# Editing a nanobody against Sigma-70 region 4

The target is region 4 of Sigma-70 from Anaerotignum: MTLEELREAQKISRDIIKLLDEKDKAEAAGDLAEVERLYHDMRICNYKLRTIKAAIDRIPDLRIRTAAICRYLLDMSWRDVAQHLGQEETPDGIRAALERHIRKCGGMYDE

The starting nanobody, numbered sequentially along its chain: QVQLVESGGGSVQAGGSLRLSCAASGSTYSIRSMGWFRQAPGKEREGVAALATWILDTYYADSVKGRFTVSLDNAKNTVYLQMNSLKPEDTALYYCAASRKRSYDFLNPKLYDYWGQGTQVTVSA

Computed backbone of the complex, before any changes:
């Protein structure tokens, strides 16, 4: 798992979030056929994430694993990631820790 | 704002199956996850299975993985828990829950805003 793969996963996650916003609008309008179509599209996009999600799940350190999920699968800013993890975390601190972990272990987690 | 109604509980012998249903009504359009929790007498409420509606993923407690399946019927705003290969240790009051939060900790009961009243599942040896 590489930082490039994580950034690509983040782009796919943004697409899913956009589809979710569209689903909320369709549901509020009572357009149930469009809701089903949008869920189908979200499912297709989410399937592209299966390998990276498995690699993230194998990260043993809970703090690093949580940061990776929040940043790259939930598309949270580094500020929001740090706030989620607790008052002792800084955006730059958790980013550096995560990126160091990925570089150190990037070739050890097979697809 | 959101009402959750469970059904499908009952008594069954070990090795049997049950299917729980949870119908959601009210302002459901912004629900991000739905899940099943259980509480046996003298124990803490624990997460069993959850579905993240916004990323369309499912999550399971290790104790039920491979035996239980959570699913969603969007048209009916209904989440299901198919429970197979039931064991006496699965005996508990089962609760449906829903959250409007995008979160990763789907089996944590503290992250859920709305709760049903529960349905009893009893598994005899």
């Amino acid at each position: 798992m590489t930082l490039e793969e994580l950034r690509e996963a983040q782009k796919i996650s943004r697409d899913i979030i956009k589809l979710l916003d569209e689903k909320d609008k369709a549901e509020a309008a009572g357009d149930l056929a469009e809701v089903e179509r949008l869920y189908h599209d979200m499912r297709i996009c989410n399937y592209k994430l299966r390998t990276i999600k498995a690699a993230i799940d194998r990260i043993p350190d809970l703090r690093i694993r949580t940061a990776a999920i929040c940043r790259y699968l939930l598309d949270m800013s580094w500020r929001d990631v740090a706030q989620h993890l607790g008052q002792e975390e800084t955006p730059d601190g958790i980013r550096a820790a995560l990126e160091r972990h990925i570089r150190k272990c990037g070739g050890m987690y097979d697809e | 704002q959101v009402q959750l109604v469970e059904s499908g509980g009952g008594s069954v012998q070990a090795g049997g199956s049950l299917r729980l249903s949870c119908a959601a009504s009210g302002s459901t359009y912004s629900i991000r996850s739905m899940g099943w929790f259980r509480q046996a007498p003298g124990k803490e409420r624990e997460g069993v299975a959850a579905l993240a509606t916004w990323i369309l993923d499912t999550y399971y407690a290790d104790s039920v993985k491979g035996r239980f399946t959570v699913s969603l019927d969007n048209a009916k705003n209904t989440v299901y828990l198919q429970m197979n290969s039931l064991k006496p240790e699965d005996t508990a009051l089962y609760y449906c829950a829903a959250s409007r939060k995008r979160s990763y900790d789907f089996l944590n009961p503290k992250l859920y805003d709305y709760w049903g009243q529960g349905t009893q599942v009893t598994v005899s040896a």

Every structure and binding effect described here is computed, and none has been measured.

## CDR2 and its neighbours

The first design makes the edit L56E in the nanobody's CDR2, and the predicted effect is positive. Leucine rests against target R43, whereas glutamate lies against target N46, and the whole pose shifts. Binder W54 and I55 gain backbone hydrogen bonds to target N46 and K53 respectively, and binder N74 bonds to target Y39, although binder D57 loses its salt bridge to K53. The benefit may come from this reseating more than from any single contact. This design becomes the incumbent, the best so far and the base for further edits.

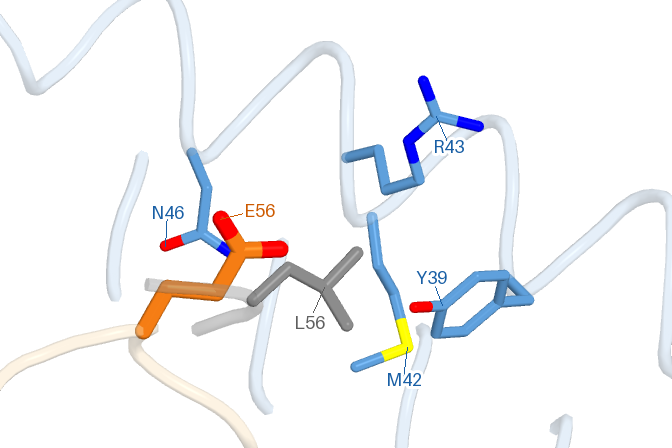
L56E near target Y39, M42, R43 and N46, with the old side chain gray, the new one orange and target residues blue. Here and below, any dashes link polar atoms that lie close in one sampled model; the description keeps to bonds found in a majority of the models.

Combining R32T in CDR1 with E56D sends computed binding far down. In the incumbent, R32 lies against target L20 and forms a salt bridge with target D24, while E56 meets N46. Threonine cannot make that bridge, and aspartate has less reach than glutamate. The new complex cannot be placed reliably, however, so neither explanation can be checked.

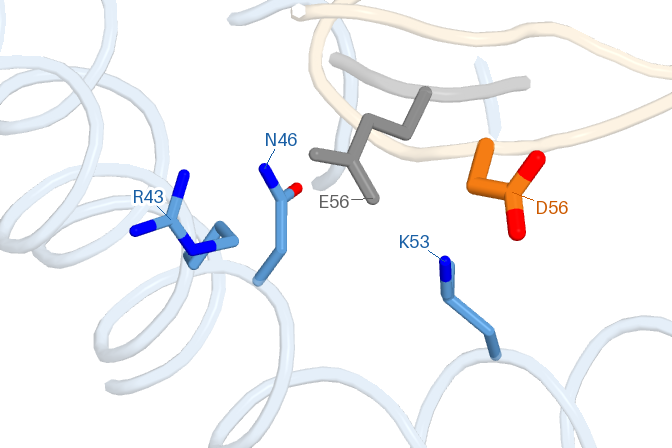
E56D beside target R43, N46 and K53.

With D57L in CDR2, the nanobody is a better predicted binder. The aspartate, already parted from target K53, only grazes target L73. Leucine settles against both. It probably helps to replace an unpaired charge with a nonpolar group, which suits L73 and the hydrocarbon stem of the lysine. D57L joins L56E in the incumbent.

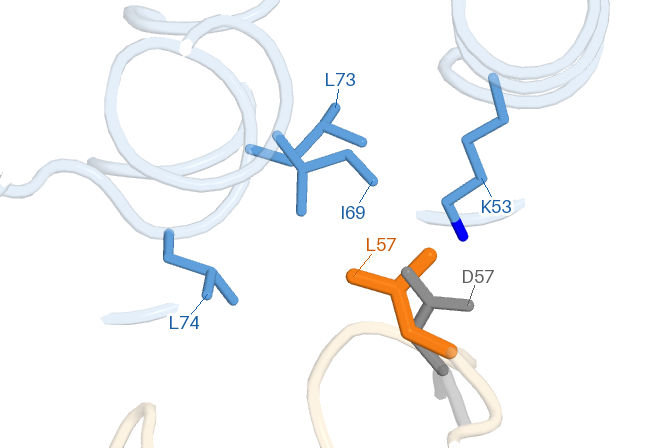
D57L among target K53, I69, L73 and L74.

## The aromatic residues and the CDR2 patch

The pair Y29H in CDR1 and Y104T in CDR3 leaves computed binding about level. Y29 only brushes target K23 and E27, while histidine leans on E27 and makes a backbone hydrogen bond to target Y39. At 104, threonine keeps target M76 but trades H84 for L74. Both edits may be harmless, or their effects may cancel. The incumbent stays.

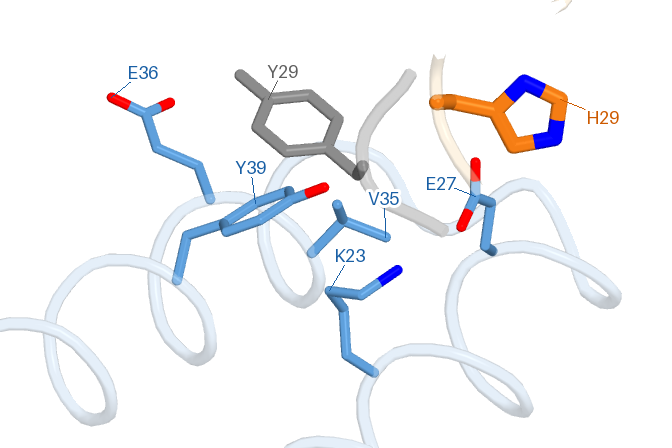
Y29H with target K23, E27, V35, E36 and Y39.

A design carrying W54I and L57M, both in CDR2, scores far below the incumbent. The broad tryptophan ring covers target I16, I17, L20 and L74. Of these, isoleucine retains only L20, along with the backbone bond to N46. Methionine keeps K53 but lets go of L73. Binder I55 picks up L73 and L74, but binder R32 loses its salt bridge and binder R102 leaves target I17. Thinner cover of the hydrophobic surface is a plausible cause, though the edits cannot be separated.

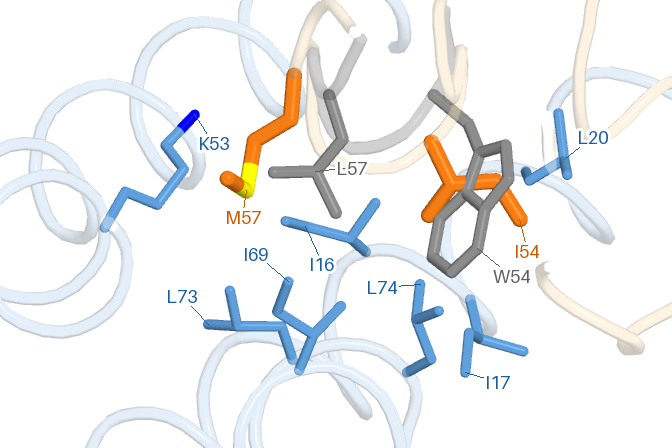
W54I and L57M by target I16, I17, L20, K53, I69, L73 and L74.

R32Q together with L57Y has a negative predicted effect. Neutral glutamine gives up the salt bridge to target D24 and hardly reaches L20. Tyrosine keeps leucine's partners, adds target I69 and hydrogen-bonds to the target's D57, while binder R102 slips off I17. Since position 57 gains contacts, suspicion falls on the lost arginine, but the bulkier ring could also contribute.

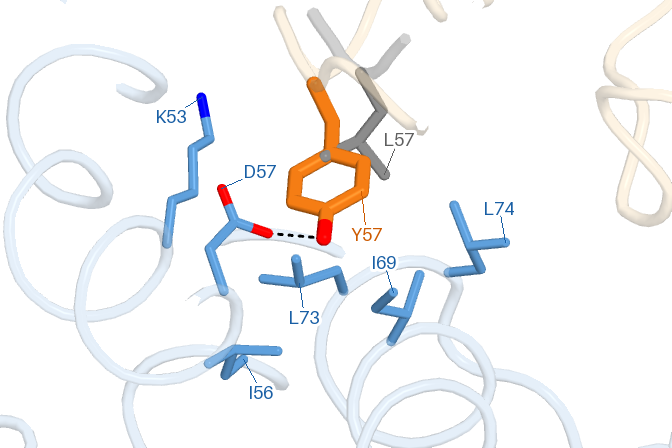
L57Y amid target K53, I56, D57, I69, L73 and L74.

When W54I is paired with Y104L, the result is far inferior by the score. The edits remove the tryptophan that spans the hydrophobic patch around target L20 and the tyrosine that lies against target M76 and H84. No dependable binding pose emerges, perhaps because smaller aliphatic side chains cannot stand in for both rings at once.

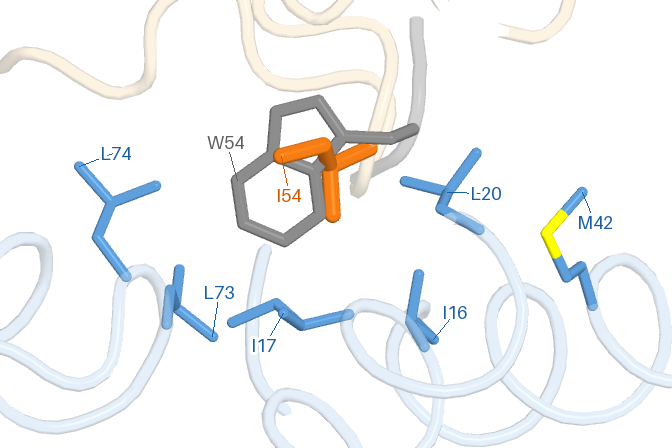
W54I facing target I16, I17, L20, M42, L73 and L74.

The single CDR2 edit I55H gives a poorer predicted binder. Histidine preserves the backbone bond to target K53, touches I16 and L73, and adds hydrogen bonds to S13 and the backbone of L73. Elsewhere, binder W54 loses its bond to N46 and binder R102 its contact with I17. The ring may win its new contacts by displacing the loop, so a busier residue need not mean a better interface.

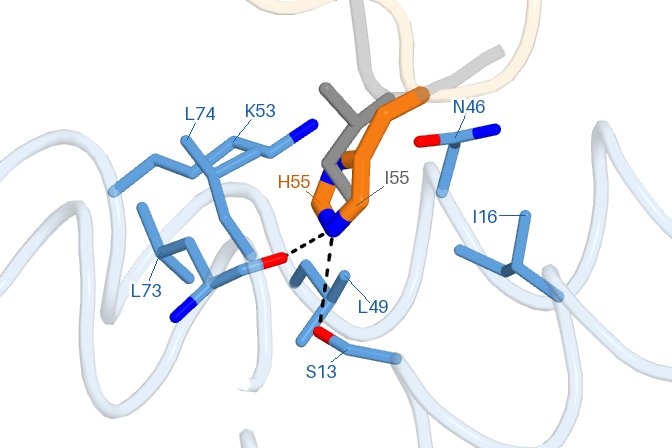
I55H surrounded by target S13, I16, N46, L49, K53, L73 and L74.

Computed binding drops sharply with Y29R and L57E. Arginine comes near the acidic target residues D24 and E27 but scarcely engages them. Glutamate does form a salt bridge with target K53, yet abandons L73, which binder I55 picks up, and binder W54 comes away from L20. As with the original aspartate, an acid at 57 seems less suitable than leucine, although the share due to Y29R is unknown.

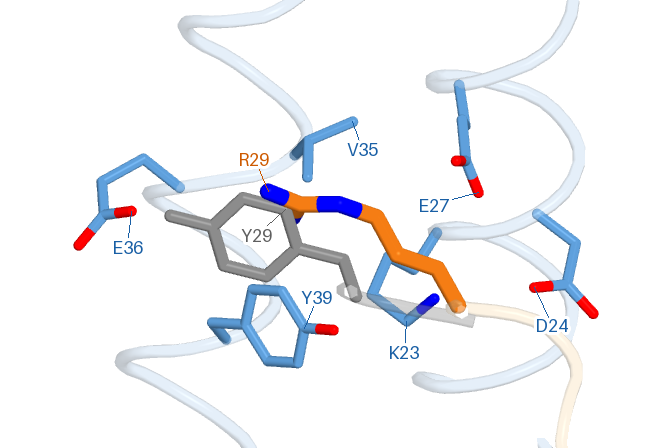
Y29R near target K23, D24, E27, V35, E36 and Y39.

## CDR3 and the surface around target I17

Two CDR3 edits, R100T and D113G, together raise computed binding. Neither position has a stable contact with the target before or after, so the contacts do not explain the gain. Removing the charged side chains and introducing a flexible glycine might alter how the loop sits. Both edits pass into the incumbent.

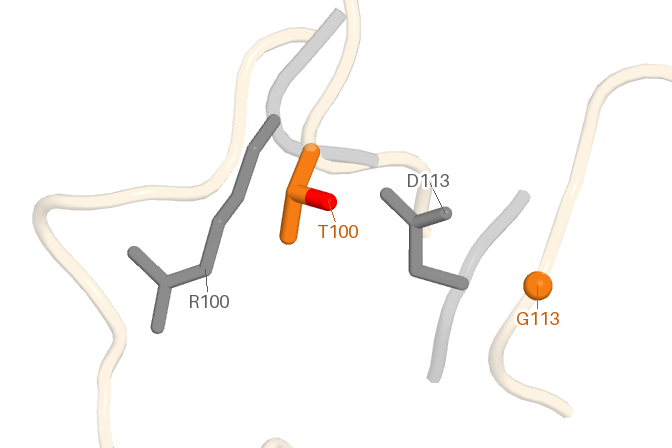
R100T and D113G, with no target residue close enough to be drawn.

The predicted effect of R102Y with S103T, also in CDR3, is negative. Arginine lies along target I17 and L20, whereas tyrosine merely skims I17. Position 103 stays clear of the target in either form. Arginine's long, flexible stem may follow this nonpolar surface better than a rigid ring, though threonine could also affect the loop.

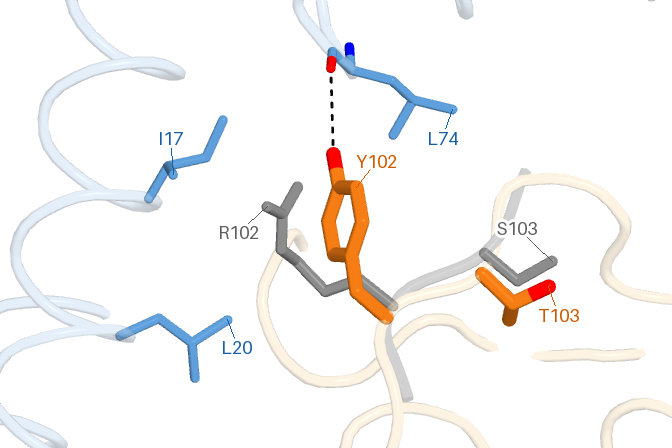
R102Y and S103T next to target I17, L20 and L74.

W54L combined with Y104N scores far below the incumbent. Leucine offers less surface than tryptophan to target I16, I17, L20 and L74, and asparagine is a small, polar substitute for the ring against M76 and H84. The prediction settles on no trustworthy pose. Again a design without W54 fares very badly, but again a second edit accompanies the loss.

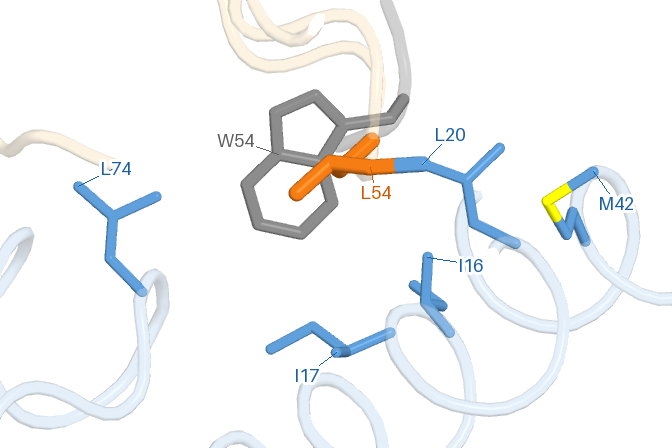
W54L opposite target I16, I17, L20, M42 and L74.

## The loops along target I69, L73 and L74

Y59L in CDR2 has essentially no predicted effect. Tyrosine rests on target I69, which leucine only just reaches, and binder L57 loosens from target K53 and L73. These losses carry no evident cost, suggesting that the ring at 59 is dispensable. The incumbent is kept.

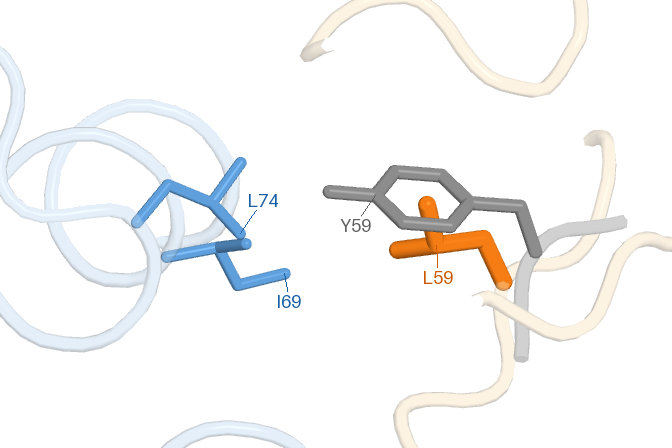
Y59L beside target I69 and L74.

I55S makes a much poorer predicted binder. Serine retains the backbone bond to target K53, but neighbouring binder E56 loses its own, while binder L57 gains target L74. The listed changes look modest for so large a fall. Isoleucine's branched, nonpolar side chain may brace the loop in a way that small, polar serine cannot.

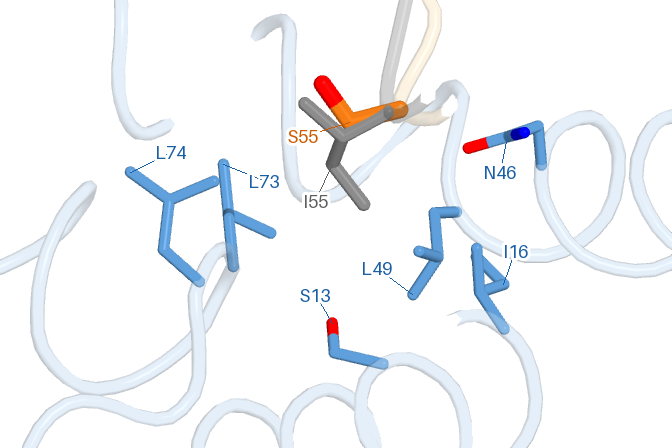
I55S among target S13, I16, N46, L49, L73 and L74.

The design with Y29S and Y59I is superior by the score. In the current incumbent, Y29 lies against target V35 and Y39 and hydrogen-bonds to E36 and, through the backbone, K23. Serine exchanges all this for a hydrogen bond to target E27. Isoleucine at 59 maintains the contact with I69.

Other contacts rearrange too. Binder I55 reaches target S13, and the framework's D62 meets target L62 and forms a salt bridge with target R65, while binder W54 leaves I16, I17 and L74. The smaller residues may let the framework approach the target, but neither edit can be credited alone. Both enter the incumbent.

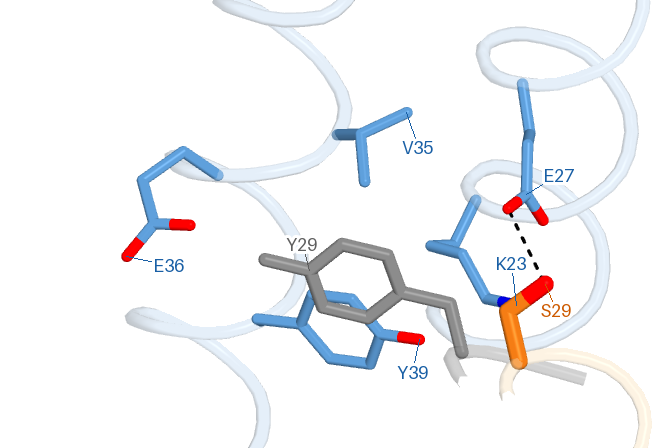
Y29S with target K23, E27, V35, E36 and Y39.

R32K plus I55F takes computed binding far down. Lysine reproduces arginine's contacts, including the salt bridge to target D24 and the uncomfortable closeness to positively charged K23. Phenylalanine keeps target S13 and I16 and spreads onto L49, K53, L73 and L74, while binder W54 regains I16 and I17. Lost contacts cannot account for this result. The ring may crowd the site, or lysine may be a weaker substitute than it looks.

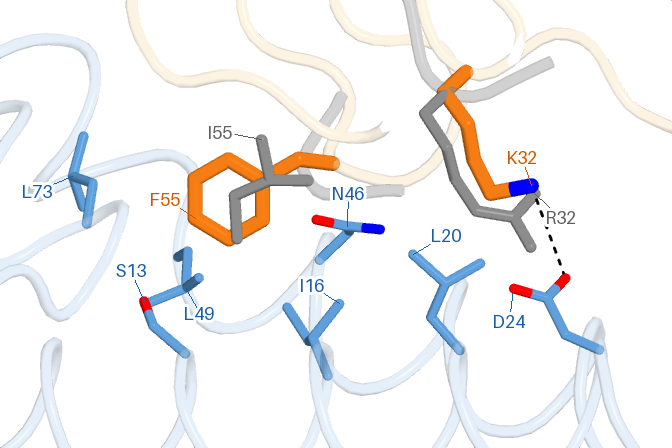
I55F and R32K with target S13, I16, L20, D24, N46, L49 and L73.

Swapping isomers with I55L and L57I has a strongly negative predicted effect. Leucine at 55 keeps target S13 and the backbone bond to K53 but exchanges I16 for L73. Position 57, now only lightly touching target I69, L73 and L74, moves against K53 as isoleucine. Size and hydrophobicity are unchanged, so the position of the side-chain branch probably matters at one or both sites.

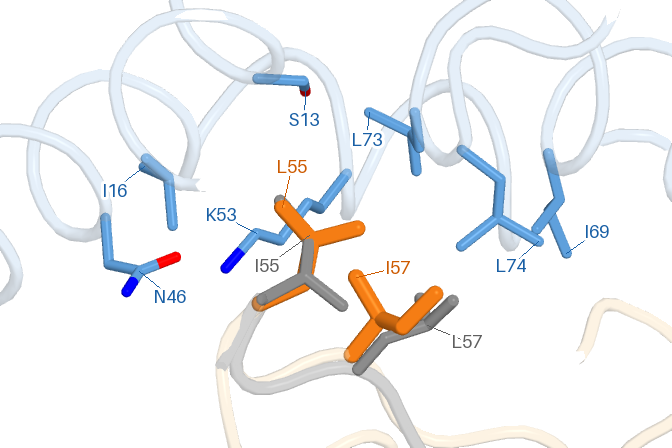
I55L and L57I by target S13, I16, N46, K53, I69, L73 and L74.

Y104L on its own scores below the incumbent. Leucine holds on to target M76 but exchanges H84 for L74, and binder W54 recovers I17 and L74. Tyrosine's ring may suit the histidine better. Yet threonine made the same exchange without a net cost when paired with Y29H, so losing H84 may not be the whole explanation.

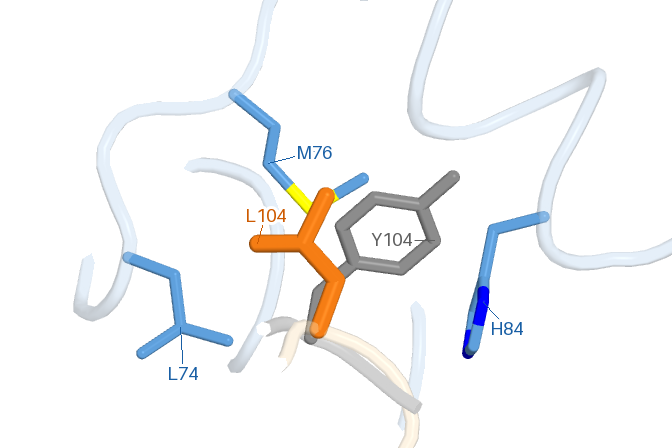
Y104L near target L74, M76 and H84.

## The interface as a whole

The best design carries Y29S, L56E, D57L, Y59I, R100T and D113G. It is a far better predicted binder than the start, and its interface is modelled with confidence.

Its sequence is: QVQLVESGGGSVQAGGSLRLSCAASGSTSSIRSMGWFRQAPGKEREGVAALATWIELTIYADSVKGRFTVSLDNAKNTVYLQMNSLKPEDTALYYCAASTKRSYDFLNPKLYGYWGQGTQVTVSA

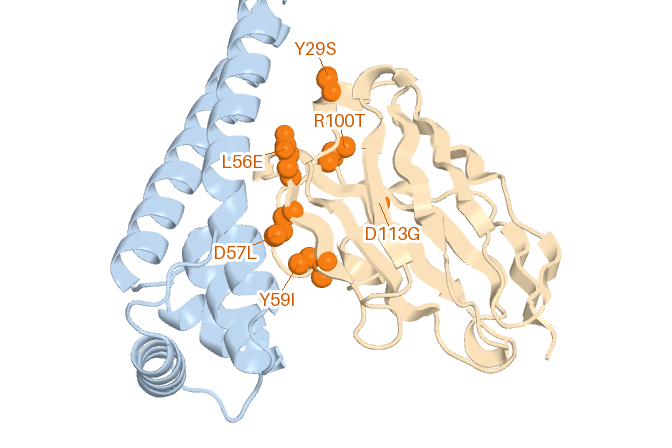
The whole final complex, with the target pale blue, the binder pale orange and side chains that differ from the start as orange spheres.

The predictions favor a CDR2 that combines well-shaped nonpolar side chains with backbone hydrogen bonds to target N46 and K53. That means tryptophan at binder 54 against target L20, isoleucine at 55 against S13 and I16, glutamate at 56 by N46, and leucine rather than an acid at 57. Position 55 has the most direct evidence, since histidine and serine each lower computed binding on their own.

Around this core, the predictions favor arginine at binder 32, to pair with target D24, and at 102, to lie along L20, although each was only replaced alongside another edit. Tyrosine is preferred over leucine at 104, facing target M76 and H84. Serine at 29 and isoleucine at 59 do well together, meeting target E27 and I69, with framework D62 and K65 forming salt bridges to target R65 and D57. Threonine at 100 and glycine at 113 help as a pair without steady target contact.

The changes to avoid, by these predictions, are shrinking W54, replacing I55, and assuming that a similar side chain or an added contact will improve the fit.